# Single replacements in a minibinder for a MarR family regulator

The target is a MarR family transcriptional regulator from an unclassified Streptomyces.

Target sequence: MTDKAPADNTAPDAPVRAAASQVHGVEFSDVALELTRRELPDLDPMAFHLGMLLLRTANTHSQTSERLIHRPHGFTSSGFRILYTVWIFGQAEARDIARLSGVSRQATSTVLATLEAEGLVVRERVSTTDRRLVSVRLSEAGAAAIKDAFAEQNRLEQDWFGDLTGDERLVLKSLLGRVAGRIARSARTTGD

Starting binder sequence: SRVEALREQFSDALDALSGDVEEDSDLFFDLFDVMQDTLQEILDEMVEAYLAGDREAFAALEEEYEDAQEAFVEALLAFREYLRKAFGGDDDD

A model of the two together, with the target as the first chain:
């Protein structure tokens, strides 16, 4: 969908854009909903709100984590996810790393090459009965880096969820898991 | 019980291992999917019990959740050991 639609001649350019750029979370979602309904009057406002809030929260989480934790340790958000995956599984093939980390196969290959060049992972060719495999494991430096980074991540997330009660965190955990499962089923249209 | 069923599926997956790393990894990932679905089901029931104020049901479900988590951890550790042996060469046995 392009934005070729004519400019809303009632849309105040500077005040509306300034408000949208300065609001955090819920208030931006309300402003964006109002502007979007001028083009799509039948959209579901709750689905719009929840979808927008989920994406903005995930983006802010990722950008803040990368700035405060991942980049100071010398890697990106994708690097953090790949290091964590290998750390938990001890070693794995690149195919499995991509599947487990949620990083695309192409990006996984690029990130692994960077991590190897920085001495954080080790690639080894392993012969099996049927074929040669490439195993990826962490170096000692890689294991230390992800352990420290993950501990920092957990402390930061403890703070971010700190305004929620324990009960609210339990409900949030259940709801997010349910939605994630529904989305994953949509992505597997032919698997079932 | 659901946890007993999970442990049986775990045992069945171990019995089905062929030695082909890619095929066996797929068996482990299928098992992990089932275990995650079971954990989500129990968690949903815990929230329902909490909202209903049913402390006894909540406590029982919390124990069931912990047992299912333990089964999942055991399966993950089994996969780690499987990969260690498969990539470590002739140190099996």
């Amino acid at each position: 969908m392009t934005d070729k639609a004519p400019a809303d001649n009632t849309a105040p350019d500077a005040p509306v854009r300034a408000a949208a750029s300065q609001v955090h979370g819920v208030e931006f979602s309300d402003v964006a909903l109002e502007l979007t309904r001028r083009e799509l009057p039948d959209l579901d406002p709750m689905a719009f709100h929840l979808g927008m809030l989920l994406l903005r929260t995930a983006n802010t989480h990722s950008q803040t984590s990368e700035r405060l934790i991942h980049r100071p340790h010398g890697f990106t958000s994708s690097g953090f996810r790949i290091l964590y995956t290998v750390w938990i599984f001890g070693q794995a093939e690149a195919r499995d790393i991509a599947r487990l980390s949620g990083v695309s196969r192409q990006a996984t290959s690029t990130v692994l090459a960077t991590l190897e060049a920085e001495g954080l992972v080790v690639r080894e060719r392993v012969s099996t009965t049927d074929r040669r495999l490439v195993s990826v494991r962490l170096s000692e430096a890689g294991a230390a880096a992800i352990k420290d980074a993950f501990a920092e991540q957990n402390r930061l997330e403890q703070d971010w969820f700190g305004d929620l009660t324990g009960d609210e965190r339990l409900v949030l955990k259940s709801l997010l898991g349910r939605v994630a499962g529904r989305i994953a089923r949509s992505a597997r249209t032919t698997g079932d | 019980s659901r946890v007993e069923a999970l442990r049986e599926q775990f045992s069945d997956a171990l019995d089905a291992l062929s030695g082909d790393v890619e095929e066996d990894s797929d068996l482990f990932f299928d098992l992990f999917d089932v275990m995650q679905d079971t954990l989500q089901e129990i968690l949903d029931e815990m929230v329902e019990a909490y909202l209903a104020g049913d402390r006894e049901a909540f406590a029982a479900l919390e124990e069931e959740y912990e047992d299912a988590q333990e089964a999942f951890v055991e399966a993950l550790l089994a996969f780690r050991e499987y990969l260690r042996k498969a990539f470590g060469g002739d140190d099996d046995d």

Every structure and every statement about binding below comes from prediction, not from measurement.

1. D20V leaves predicted binding about the same, and the starting design is retained. D20 lies in a binder loop near the target's D130, another negative charge. Valine removes that pairing but forms no lasting contact of its own, which suggests that the repulsion costs little.

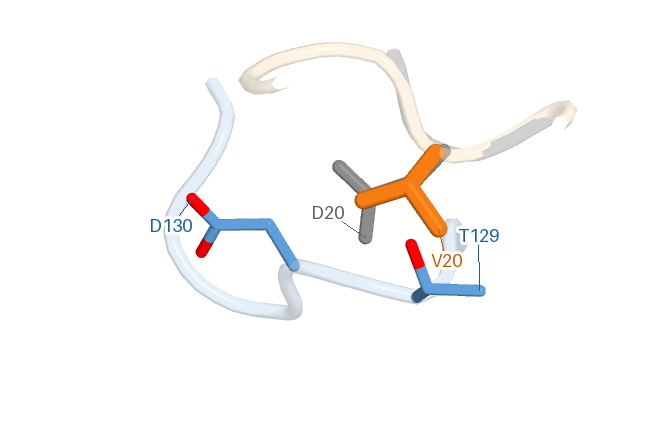
D20V beside target T129 and D130, with the old side chain in gray, the new one in orange and target residues in blue. The close-ups each come from a single predicted structure, whose polar contacts are dashed; the discussion ignores those that don't recur across predictions.

2. V21T ranks level with the starting design and is set aside. In binder helix 2, valine rests against target L133, whereas the more polar threonine only grazes target R95. Other contacts form and break across the interface, with no evident net effect.

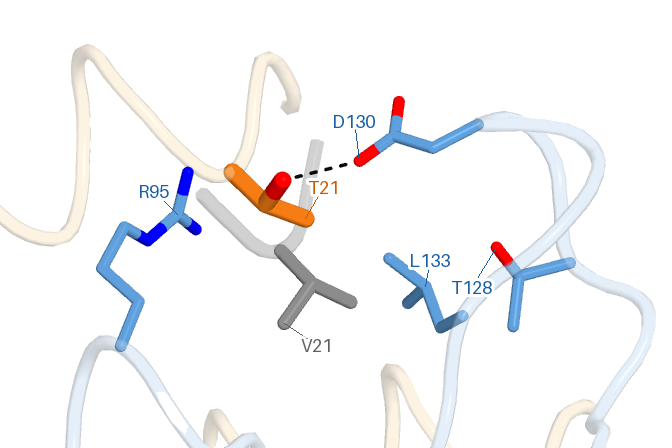
V21T with target R95, T128, D130 and L133.

3. With F58L, computed binding hardly moves, so phenylalanine stays. Its ring reaches from binder helix 3 to target L170, a contact that the smaller leucine does not maintain. This piece of packing appears to contribute little.

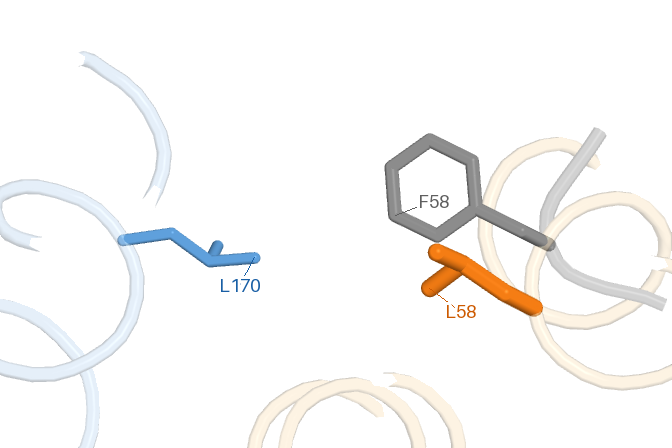
F58L and target L170.

4. E22R makes predicted binding stronger and becomes the best design so far. The glutamate in helix 2 lies against target R95 but also near the like-charged E93. Arginine forms a salt bridge with E93 and packs against target R95, R131 and L133, despite the positive charges on both target arginines. Nearby, binder D20 gains a salt bridge to target R131, and binder V21 meets target T128. Exchanging repulsion at E93 for a favorable polar contact is a plausible reason for the gain.

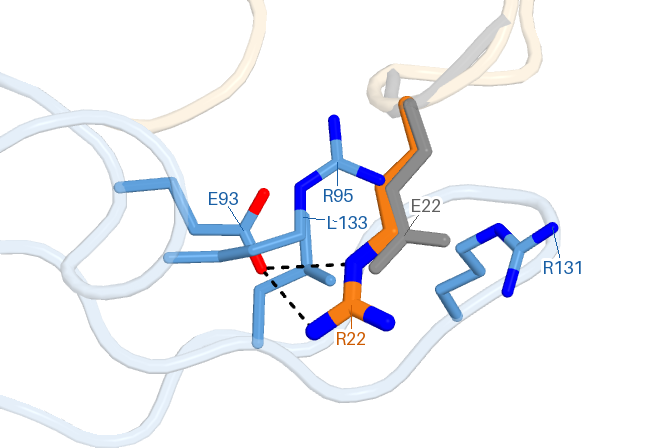
E22R among target E93, R95, R131 and L133.

5. The F87W variant ranks far worse and is discarded. In helix 3, phenylalanine fits against a broad patch made of target Q91, A92, E93, V126, L133 and S135. The larger tryptophan may not fit there, although the variant has no reliable modelled placement in which to check this.

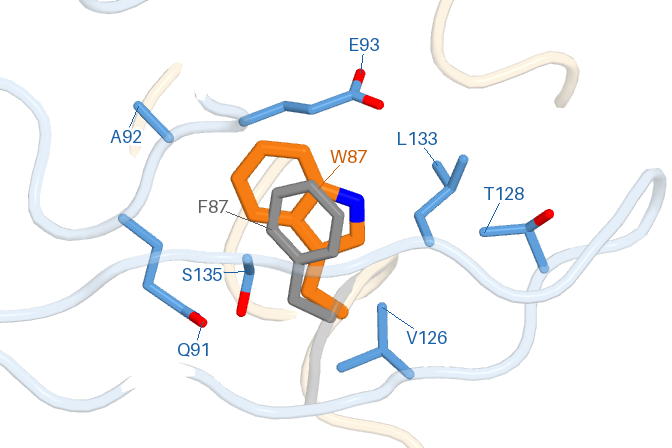
F87W with target Q91, A92, E93, V126, L133 and S135.

6. D26Y brings no clear change in computed binding and is not kept. The aspartate in helix 2 makes a salt bridge with target R95, while tyrosine finds no consistent partner. Binder R22 picks up a salt bridge to target D96, which may offset the loss.

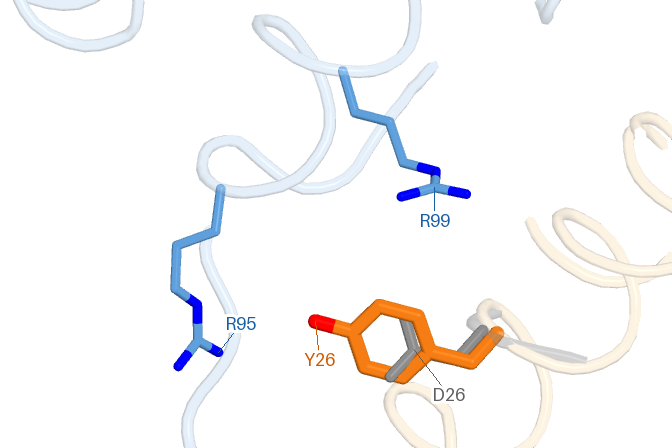
D26Y near target R95 and R99.

7. Predicted binding is essentially unchanged by D91Q, so the best design so far stands. The aspartate, in a loop near the binder's C terminus, has no regular contact with the target. Glutamine adds a hydrogen bond to target E124, but a bond from a presumably mobile tail may be worth little.

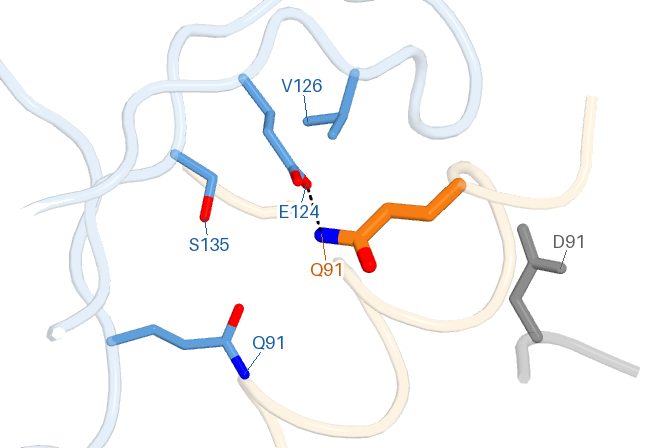
D91Q near target Q91, E124, V126 and S135, with the old binder superimposed on the new pose.

8. Computed binding goes down sharply with R80E, and the replacement is rejected. From helix 3, arginine lies against target F89 and hydrogen-bonds to the backbone of target I88. Glutamate is shorter and cannot donate a hydrogen bond to a backbone carbonyl. That could explain the drop, but the modelled complex is too uncertain to show what glutamate does.

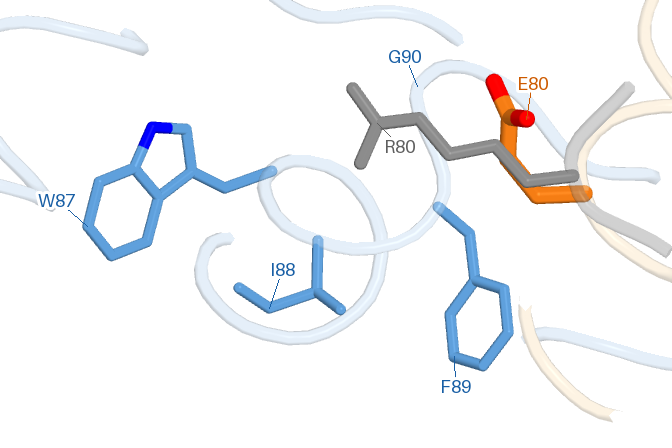
R80E beside target W87, I88, F89 and G90.

9. F79M ranks about the same as the best design so far and is not carried forward. Methionine preserves the packing between this helix 3 position and target F89, so an aromatic ring seems unnecessary. Hydrogen bonds also appear from binder R22 and S25 to target R95 and D96, respectively, without lifting the rank.

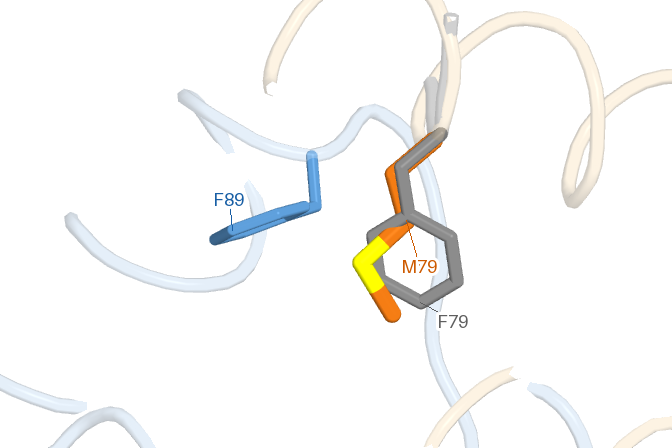
F79M and target F89.

10. With F29I, computed binding goes up, and the replacement joins E22R in the best design so far. Both side chains extend from helix 2 to target D96, R99 and L100. The compact, branched isoleucine may let the helix settle more comfortably on this surface. Binder R22 and S25 gain hydrogen bonds to target R95 and D96, but F79M produces these too, so they alone do not explain the improvement.

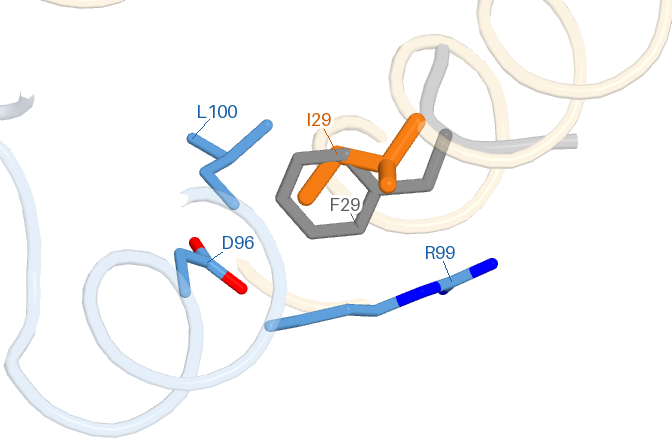
F29I against target D96, R99 and L100.

11. Predicted binding is weaker with R22Y, so arginine remains. Tyrosine packs against target E93 and L133 and hydrogen-bonds to target D96. However, it gives up the salt bridge to E93 and the contacts with target R95 and R131, while binder D26 loses its salt bridge to R95. The rigid ring probably serves this polar network less well than a flexible chain.

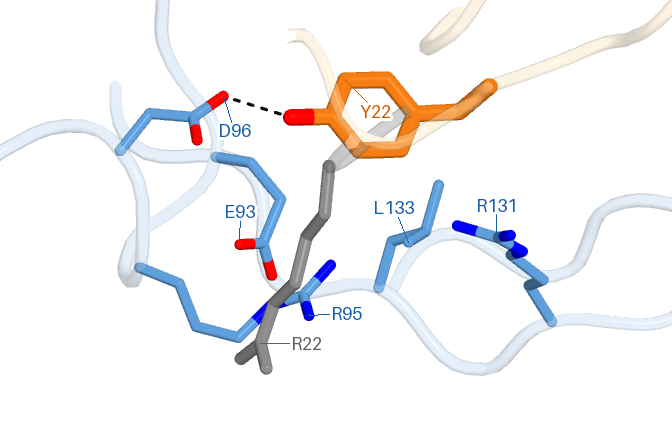
R22Y among target E93, R95, D96, R131 and L133, with the old binder superimposed on the new pose.

12. F79Y makes little difference to the ranking and is left out. Tyrosine meets target F89 as phenylalanine and methionine do, and its hydroxyl gains no hydrogen bond to the target. The position seems to accept several large side chains that maintain this packing.

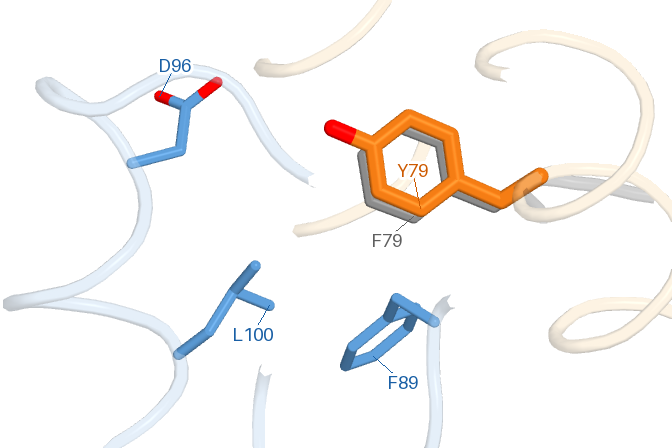
F79Y with target F89, D96 and L100.

13. Q40H ranks worse, and glutamine is retained. In helix 2, glutamine hydrogen-bonds to the backbone of target S174 and lies against target G177 and R178. Histidine still touches G177, but shifts the hydrogen bond to that residue's backbone and loses contact with R178. Glutamine's flexible amide may better match the geometry of this target helix.

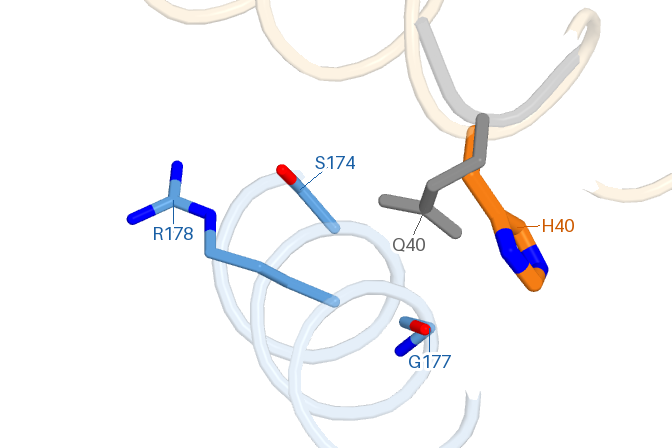
Q40H beside target S174, G177 and R178.

14. Computed binding holds steady with R22Q, and the best design so far keeps its arginine. Glutamine replaces the salt bridge to target E93 with a hydrogen bond, adds another to target R131, and preserves the backbone hydrogen bond and packing with target R95. Being neutral, it also avoids repelling those arginines. Taken together, the variants at binder position 22 suggest that a favorable polar contact with E93 matters more than positive charge itself.

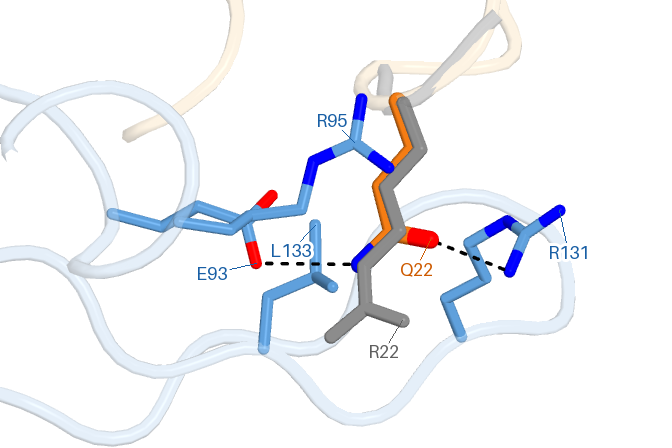
R22Q among target E93, R95, R131 and L133.

15. Y50L gives stronger predicted binding and is adopted. The tyrosine in helix 2 both packs against and hydrogen-bonds to target D167, whereas leucine keeps only the packing. The contacts do not explain the gain, though leucine's smaller size or its preference for helices could contribute.

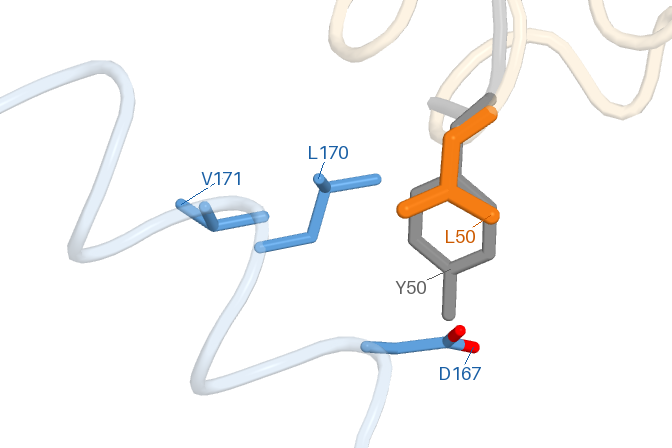
Y50L with target D167, L170 and V171.

The best design overall carries E22R/F29I/Y50L. It ranks far better than the starting design, and its interface is predicted with confidence.

Final binder sequence: SRVEALREQFSDALDALSGDVREDSDLFIDLFDVMQDTLQEILDEMVEALLAGDREAFAALEEEYEDAQEAFVEALLAFREYLRKAFGGDDDD

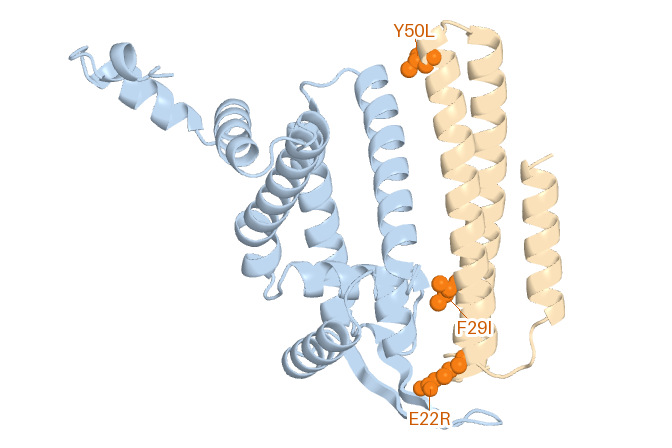
The final complex, with the target in pale blue, the binder in pale orange and the E22R/F29I/Y50L side chains as orange spheres.

On binder helix 2, the predictions favor a long, flexible polar residue at position 22, arginine or glutamine, to engage target E93, R95 and R131. They prefer aliphatic side chains to the original aromatics at two sites: isoleucine at binder position 29, against target D96, R99 and L100, and leucine at position 50, against target D167. They also favor keeping binder Q40 beside the backbone of target S174. Binder aspartates pair with target R95, R99, R131 and R178 in the final model, although no variant shows those salt bridges to be essential.

On binder helix 3, the predictions favor keeping R80 against target F89, and F87 on the patch around target V126 and L133. Binder positions 58 and 79 tolerate the replacements tried. The choices to avoid in the binder are glutamate or tyrosine at 22, histidine at 40 and, above all, glutamate at 80 and tryptophan at 87.